Mutations in an antibody Fv against a DUF4286 protein

The target is a bacterial DUF4286 domain-containing protein.

Target sequence: MYIYNVTVNIEKSVHDEWLAWMKETHIPDVMSTGMFVSNRILHVMVEEEAGITYSIQYEVKDMETLKLYHEMYAPKLQAEHTEKFKDKFVAFRTILRVEHNHKPE

Starting Fv, numbered sequentially along each chain: VH: QVQLVQSGAEVKKPGASVKVSCKASGYTDDIPIIHWVRQAPGQGLEWMGWIVPKLGKTNYAQKVQGRVTMTADTSTSTAYMDLRSLRSDDTAVYYCARYDSDKDTMVWGQGTTVTVSS VL: DIVMTQTPLSLSVTPGQPASISCKSSQSLLYGGAGYLLYWYLQKPGQPPQLLIYEADERASGVPDRFSGSGSGTDFTLKISRVEAEDVGIYYCMQDLQLPQTFGQGTKVEIK

Predicted starting complex, target first:
């Protein structure tokens, strides 16, 4: 199990528009690819001089599926985000491998 | 849990075609990538391509491009590899393989021996 | 295509002694800034390959802890801390960073 994590710093001037578009359009489009098991979008609670930071997390079962997403879907979906919010954000991508998942009984 | 069972050995003449089947048994409700790998006698492993049955997407190794077709029947959980215009250097054991994400391992079929001789 | 080069091509080991196999790739196998898409397989006589190590250093399910993988960039190692009779076969490294997937030539491990 892996988490495809996208960290975004979005300018305050477009934050409300961006967050609504993420929830209503972009995240549903990513999920509609069938590559991901689940998603969370998280406000990163840190002090920032500029913009607002979010973590967008997509859970994927295995590395092969994540590579398939990057080959087939990611270029178009990333371009849609970039075209809509050009020069209004920065993004950083990390891949997390789940080493342990503990749940109460 | 997942098992891959392949069709039996085949003997073919040069210029013929062969179609190898690979049936998944056990729990198989995920979206697999099915790889095909062959091994000539006394040789190493050679990747031939893959198919993503649910998306109808394929990718073939250049050496076999134009001679191979990979298909799948999702209703029977069976993948197929069809190799045409057979040559003597196509003599190999042909394997199918898929990742099992529940067990973090690759599952391989038992292999199908294809012999091409005049 | 990424070329995978294994050394040695043959290894004869006294039972209970360690073994080490090197795998070198023609380019870095780094993916996503953190992982290496390098895999180790064992093919026992008359059997299909079985996965030992995925992502350079993670043991596949059911693989004994005497097997360990390490390395980074272009240089990777499989170690067997104490070779047993059941470890006999041909070991392959494989890269899955880009298509086509490519394998090393194989290392035949025997008990002497």
């Amino acid at each position: 199990m892996y988490i495809y994590n996208v960290t975004v710093n979005i300018e305050k001037s477009v934050h409300d528009e961006w967050l609504a578009w993420m929830k209503e359009t972009h995240i549903p489009d990513v999920m509609s690819t069938g590559m991901f098991v689940s998603n969370r979008i998280l406000h990163v609670m840190v002090e920032e001089e500029a913009g607002i930071t979010y973590s967008i997390q997509y859970e994927v079962k295995d590395m092969e599926t994540l590579k398939l997403y990057h080959e087939m879907y990611a270029p178009k979906l990333q371009a849609e985000h970039t075209e809509k919010f050009k020069d209004k954000f920065v993004a950083f991508r990390t891949i997390l491998r789940v080493e342990h998942n503990h749940k109460p009984e | 849990q997942v098992q891959l069972v392949q069709s039996g050995a085949e003997v073919k003449k040069p210029g013929a075609s062969v179609k190898v089947s690979c049936k998944a048994s056990g729990y198989t409700d995920d979206i697999p990538i099915i790889h095909w790998v062959r091994q000539a006698p006394g040789q190493g492993l050679e990747w031939m391509g893959w198919i993503v049955p649910k998306l109808g997407k394929t990718n073939y190794a250049q050496k076999v491009q134009g001679r191979v077709t990979m298909t799948a029947d999702t209703s029977t959980s069976t993948a197929y590899m069809d190799l045409r215009s057979l040559r003597s250097d196509d003599t190999a054991v042909y394997y199918c393989a898929r990742y099992d994400s529940d067990k973090d391992t690759m599952v391989w079929g038992q292999g199908t021996t294809v012999t091409v001789s005049s | 295509d990424i070329v995978m080069t294994q050394t040695p091509l043959s290894l004869s080991v006294t039972p209970g002694q360690p073994a080490s196999i090197s795998c070198k790739s023609s380019q870095s196998l780094l993916y996503g800034g953190a992982g290496y898409l390098l895999y180790w397989y064992l093919q026992k006589p008359g059997q299909p390959p079985q996965l030992l190590i995925y992502e350079a250093d993670e043991r596949a399910s059911g693989v004994p802890d005497r097997f360990s993988g390490s390395g980074s960039g272009t240089d990777f190692t499989l170690k067997i801390s104490r070779v047993e009779a059941e470890d006999v076969g041909i070991y392959y490294c494989m890269q899955d960073l880009q298509l086509p997937q490519t394998f090393g030539q194989g290392t035949k491990v025997e008990i002497k």

Every structure and binding outcome here is computed rather than measured.

1. Problem: Would light-chain L37→F in CDR-L1 help or hurt the interaction with the target? Solution: It is predicted to hurt badly. Both side chains rest against target M63 and K67, but heavy-chain L55 loses target M72 and heavy-chain S101 loses target D62. The bulkier ring may shift how the Fv sits. The starting design remains the baseline.

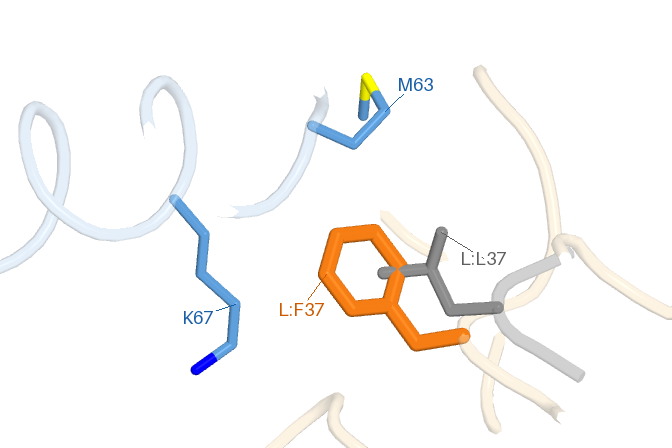
Light-chain L37→F beside target M63 and K67, with the old side chain gray, the new one orange and target residues blue. Dashes in these pictures mark polar contacts in a single prediction; the text follows the consensus of the predictions, so the two can differ.

2. Problem: What happens to binding if we go with light-chain Y31→S in CDR-L1? Solution: Predicted binding gets much weaker. Tyrosine lies against target M63, K67 and I95 and hydrogen-bonds to H70. Serine is probably too small to cover that surface, though this design cannot be placed reliably, so its contacts are unknown. Tyrosine stays.

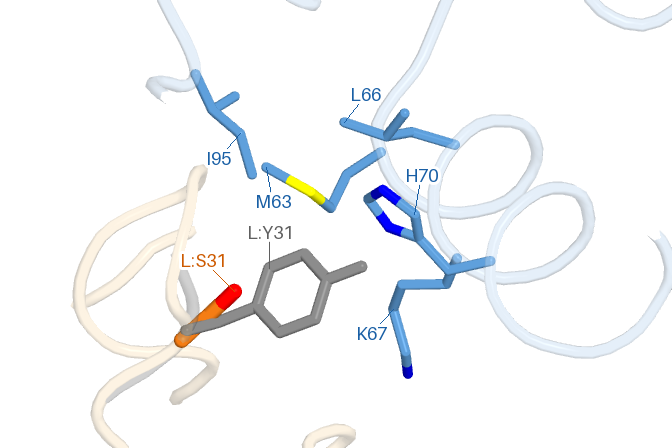
Light-chain Y31→S, overlaid on the earlier design's pose, with target M63, L66, K67, H70 and I95.

3. Problem: Does the design with light-chain G32→R in CDR-L1 bind more tightly than the baseline? Solution: Yes, it is predicted to. Glycine only grazes target I95, whereas arginine presses against the target's helical H70 and hydrogen-bonds to it. That added reach plausibly explains the gain. Light-chain A34 also picks up target I95, while light-chain L37 loses target M63. This becomes the baseline.

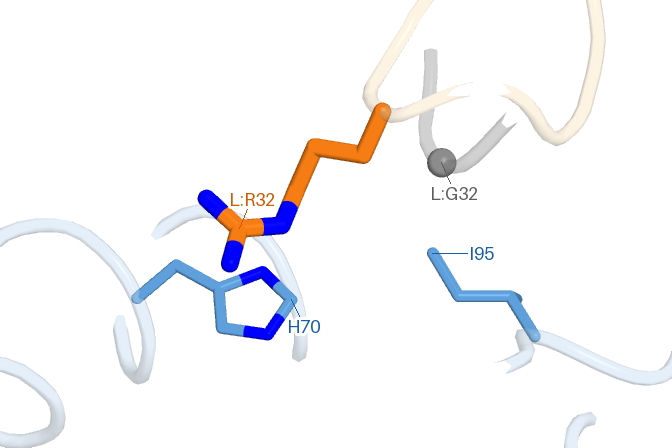
Light-chain G32→R with target H70 and I95.

4. Problem: Do heavy-chain S101→G in CDR-H3 and light-chain L37→F leave affinity intact? Solution: No, predicted affinity drops sharply. Serine contacts target K61 and D62, but glycine only brushes K61. Phenylalanine keeps target K67 and adds M63. Since it was already harmful alone, it is the likelier cause, though glycine may contribute. Neither mutation is kept.

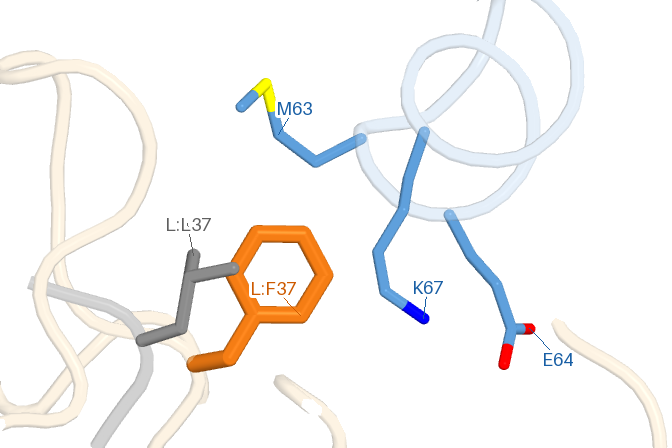
Light-chain L37→F with target M63, E64 and K67.

5. Problem: If we make heavy-chain I33→R in CDR-H1 and V52→P in CDR-H2, do we lose affinity? Solution: Yes, computed affinity falls. Arginine trades isoleucine's contact with target E64 for a salt bridge to D62 and a hydrogen bond to T65. Proline hardly reaches target L68, which valine covered, and heavy-chain L55 loses it too, although heavy-chain P53 gains it. Poorer hydrophobic packing may outweigh the new polar bonds. The baseline stands.

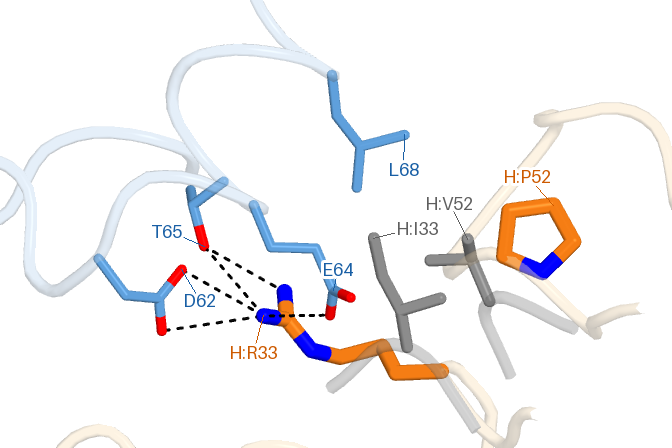
Heavy-chain I33→R and V52→P with target D62, E64, T65 and L68.

6. Problem: Relative to the baseline, would heavy-chain I33→N and S101→N be expected to raise or lower binding? Solution: Neither; predicted binding is about the same. At heavy-chain 33, asparagine replaces a nonpolar contact with a hydrogen bond to target E64. At heavy-chain 101, it keeps target K61 but gives up D62. A gain and a loss may cancel, and the pair is set aside.

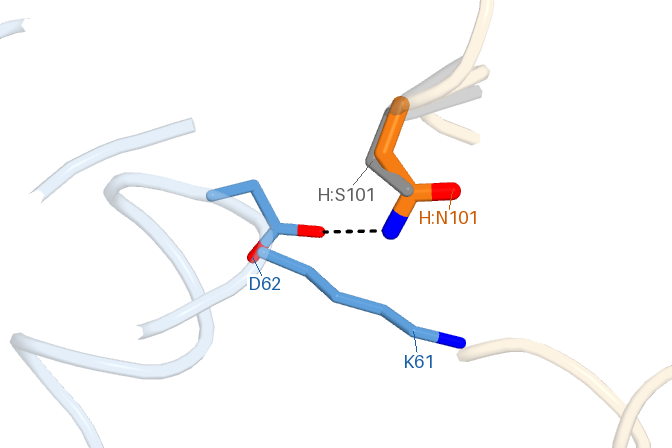
Heavy-chain S101→N with target K61 and D62.

7. Problem: Would light-chain Y54→W in the framework and E55→D in CDR-L2 help or hurt? Solution: They are predicted to hurt considerably. Tryptophan leans on target R97, where tyrosine only skimmed target Y2. Aspartate retains glutamate's salt bridge to target R97 but loses both its hydrogen bond and its packing with Y2. The shorter acid may be unable to span both strand residues, though the tryptophan could also matter. Both mutations are dropped.

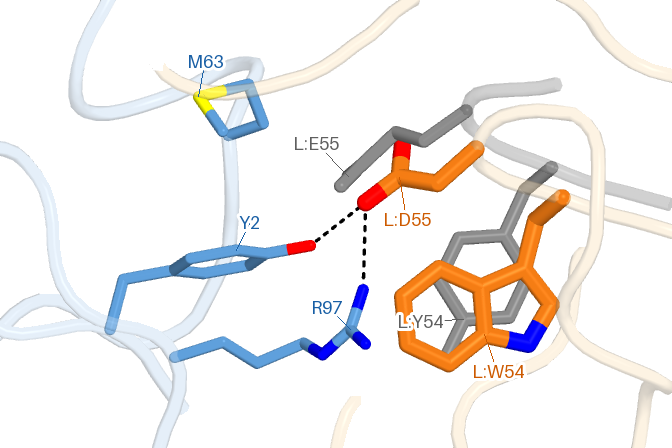
Light-chain E55→D and Y54→W with target Y2, M63 and R97.

8. Problem: What happens to binding with heavy-chain H35→K in CDR-H1? Solution: Modelled binding gets weaker. Histidine's hydrogen bond to target E64 becomes a salt bridge. The contacts alone do not explain the loss, but a flexible, charged lysine may cost more to immobilize and strip of water. Histidine stays.

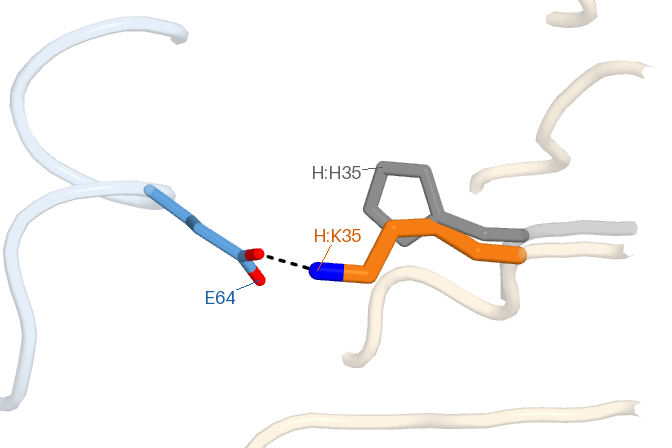
Heavy-chain H35→K with target E64.

9. Problem: Does the design with heavy-chain D102→E in CDR-H3 and light-chain R32→Q bind more tightly than the baseline? Solution: No; predicted binding is far weaker. Neither acid at heavy-chain 102 has a lasting target contact. Glutamine still hydrogen-bonds to target H70 but lacks arginine's packing against it. That packing may matter, although the two mutations are not separated. The baseline is unchanged.

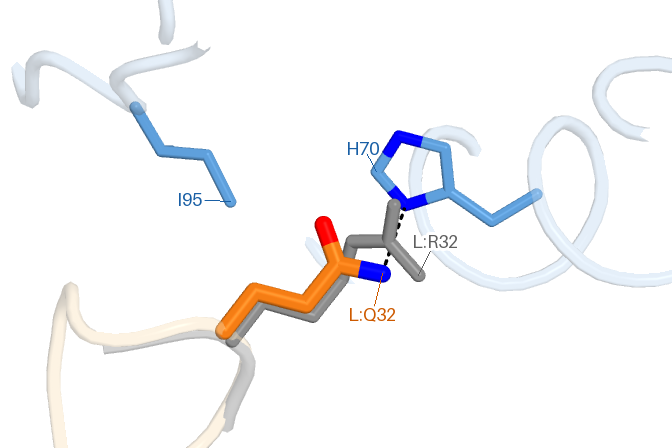
Light-chain R32→Q with target H70 and I95.

10. Problem: Do heavy-chain Y99→W in CDR-H3 and light-chain E58→R in CDR-L2 leave affinity where it is? Solution: No, predicted affinity actually increases. Either aromatic ring sits against target D62. At light-chain 58, glutamate pairs with target R97 but lies near the like-charged target E99. Arginine reverses this, forming a salt bridge with E99 while still touching the now like-charged R97. The gain could reflect a better charge arrangement, the larger ring or both. Both mutations enter the baseline.

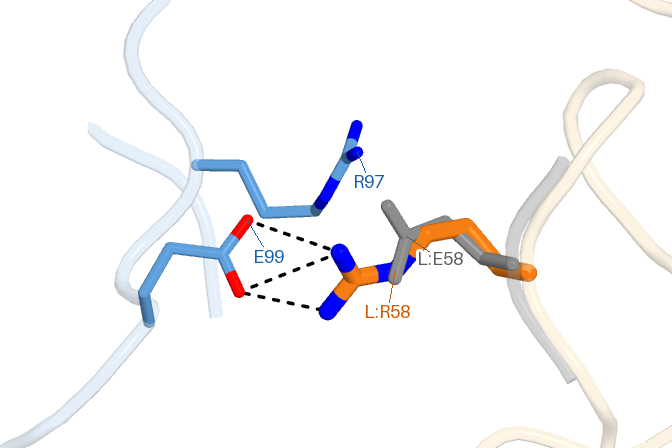
Light-chain E58→R with target R97 and E99.

11. Problem: If we make heavy-chain I33→N and light-chain G35→V, do we lose affinity? Solution: No, we are predicted to gain it. Asparagine again hydrogen-bonds to target E64, a natural partner for an amide. Valine, in CDR-L1, lightly touches target M63 and R97, where glycine had no stable contact. Heavy-chain W50 gains target E64 and L68, and heavy-chain K54 bonds to the backbone of target G34. The credit cannot be divided between the mutations, and both are carried forward.

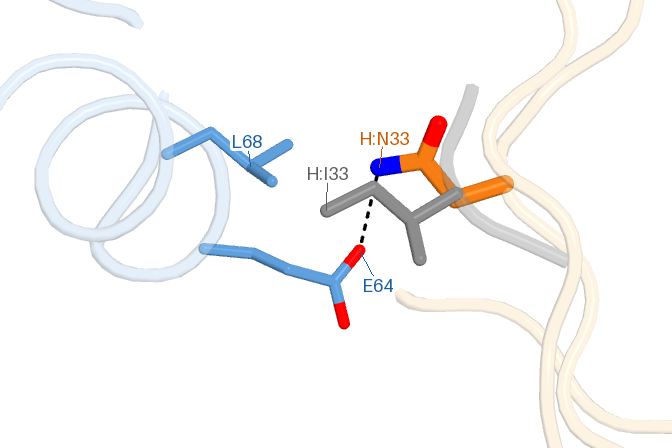
Heavy-chain I33→N with target E64 and L68.

12. Problem: Would heavy-chain D29→N in CDR-H1 and L55→I in CDR-H2 be expected to raise or lower binding? Solution: Neither; computed binding stays near the baseline. Heavy-chain 29 makes no consistent contact in either form. Leucine touches target M35, L68 and Y73, whereas isoleucine touches M72, suggesting that this hydrophobic patch accepts more than one arrangement. Neither mutation is adopted.

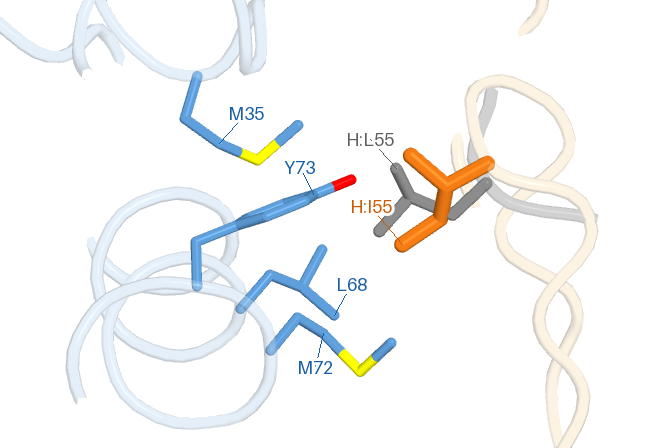
Heavy-chain L55→I with target M35, L68, M72 and Y73.

13. Problem: Would light-chain E55→I help or hurt the interaction? Solution: Hurt, according to the prediction. Isoleucine lies against target Y2 and R97 but cannot supply glutamate's hydrogen bond to the first or salt bridge to the second. Nonpolar contact appears to be a poor substitute here, so glutamate stays.

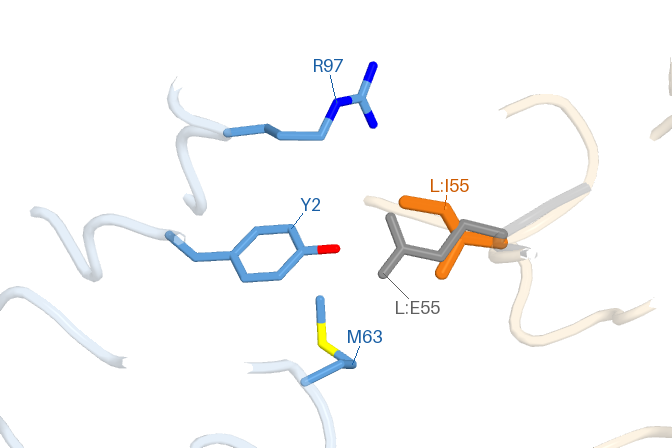
Light-chain E55→I with target Y2, M63 and R97.

14. Problem: What happens if we go with heavy-chain W50→L in CDR-H2 and light-chain D96→N in CDR-L3? Solution: Predicted binding weakens. The smaller leucine loses tryptophan's hold on target E64 and L68. Asparagine preserves a backbone hydrogen bond with target K67 and removes a negative charge near target E64, but forfeits the salt bridge to K67. Either loss could be responsible, and the baseline holds.

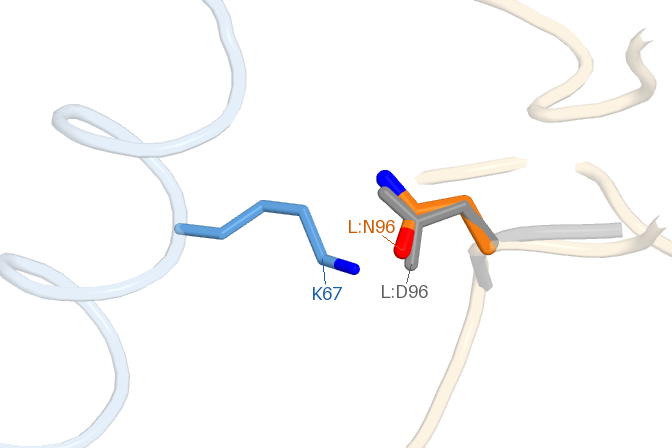
Light-chain D96→N with target K67.

15. Problem: Does the design with heavy-chain K54→Q in CDR-H2 bind more tightly than the baseline? Solution: No, modelled binding is essentially unchanged. Glutamine keeps the hydrogen bond to the backbone of target G34 while losing lysine's packing against G34 and M35. A neutral donor seems sufficient at this target loop. The baseline keeps lysine.

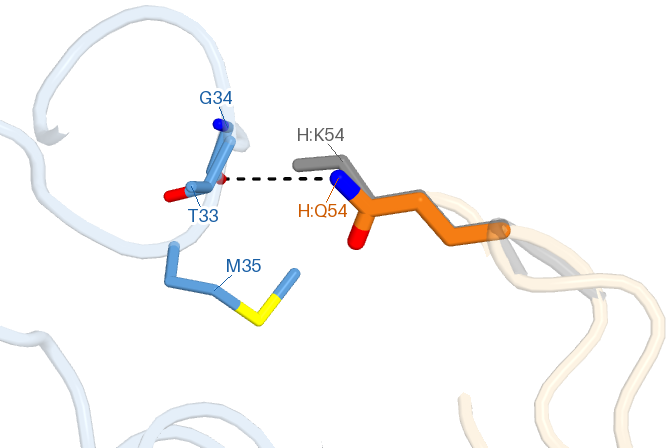
Heavy-chain K54→Q with target T33, G34 and M35.

16. Problem: Do heavy-chain N33→L in CDR-H1 and D104→K in CDR-H3 leave affinity intact? Solution: No, predicted affinity drops. Leucine exchanges the hydrogen bond to target E64 for contact with L68, and heavy-chain K54 loses its bond to target G34. These losses may explain the drop. Heavy-chain 104 has no regular target contact either way, but its charge reversal could act indirectly. Neither mutation is kept.

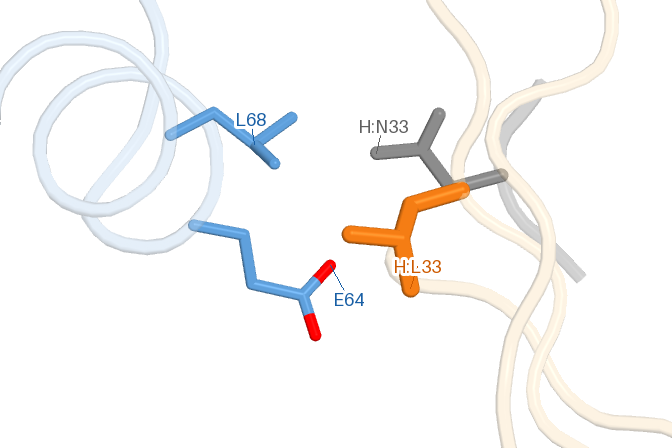
Heavy-chain N33→L with target E64 and L68.

The best overall is design 11, which has a confidently modelled interface and is predicted to bind far better than the start. It carries heavy-chain I33→N and Y99→W with light-chain G32→R, G35→V and E58→R.

Final sequence: VH: QVQLVQSGAEVKKPGASVKVSCKASGYTDDIPNIHWVRQAPGQGLEWMGWIVPKLGKTNYAQKVQGRVTMTADTSTSTAYMDLRSLRSDDTAVYYCARWDSDKDTMVWGQGTTVTVSS VL: DIVMTQTPLSLSVTPGQPASISCKSSQSLLYRGAVYLLYWYLQKPGQPPQLLIYEADRRASGVPDRFSGSGSGTDFTLKISRVEAEDVGIYYCMQDLQLPQTFGQGTKVEIK

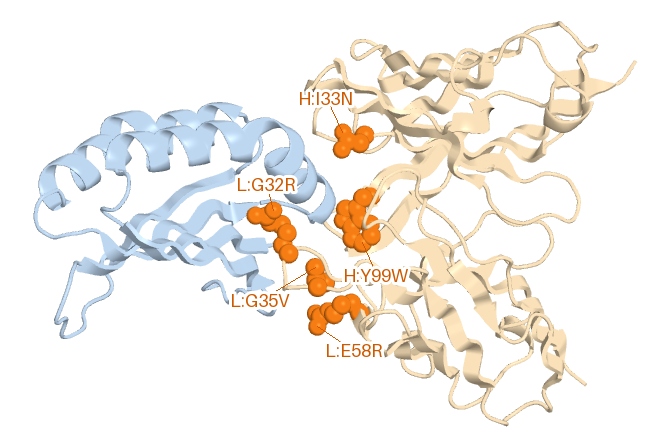
The whole final complex, with the target pale blue, the binder pale orange and side chains that differ from the start as orange spheres.

On the light chain, the predictions favor tyrosine at 31 across target M63, K67 and I95, arginine at 32 against target H70, and glutamate at 55 linking target Y2 and R97. On the heavy chain, they favor histidine at 35 as a hydrogen-bond partner for target E64. A single mutation supports each of these choices.

Paired mutations give less certain support to heavy-chain asparagine at 33 and tryptophan at 50 around target E64 and L68, and to heavy-chain tryptophan at 99 on target D62. The same holds for light-chain valine at 35, arginine at 58 facing target E99, and aspartate at 96 facing target K67. Heavy-chain 54 and 55 look more tolerant, accepting another hydrogen-bond donor and another aliphatic side chain, respectively.

The predictions disfavor serine at light-chain 31, phenylalanine in place of leucine at light-chain 37, lysine at heavy-chain 35, and a nonpolar or possibly just shorter side chain at light-chain 55. Against this target, a new salt bridge or a larger side chain seems to help only when it also fits the surrounding surface.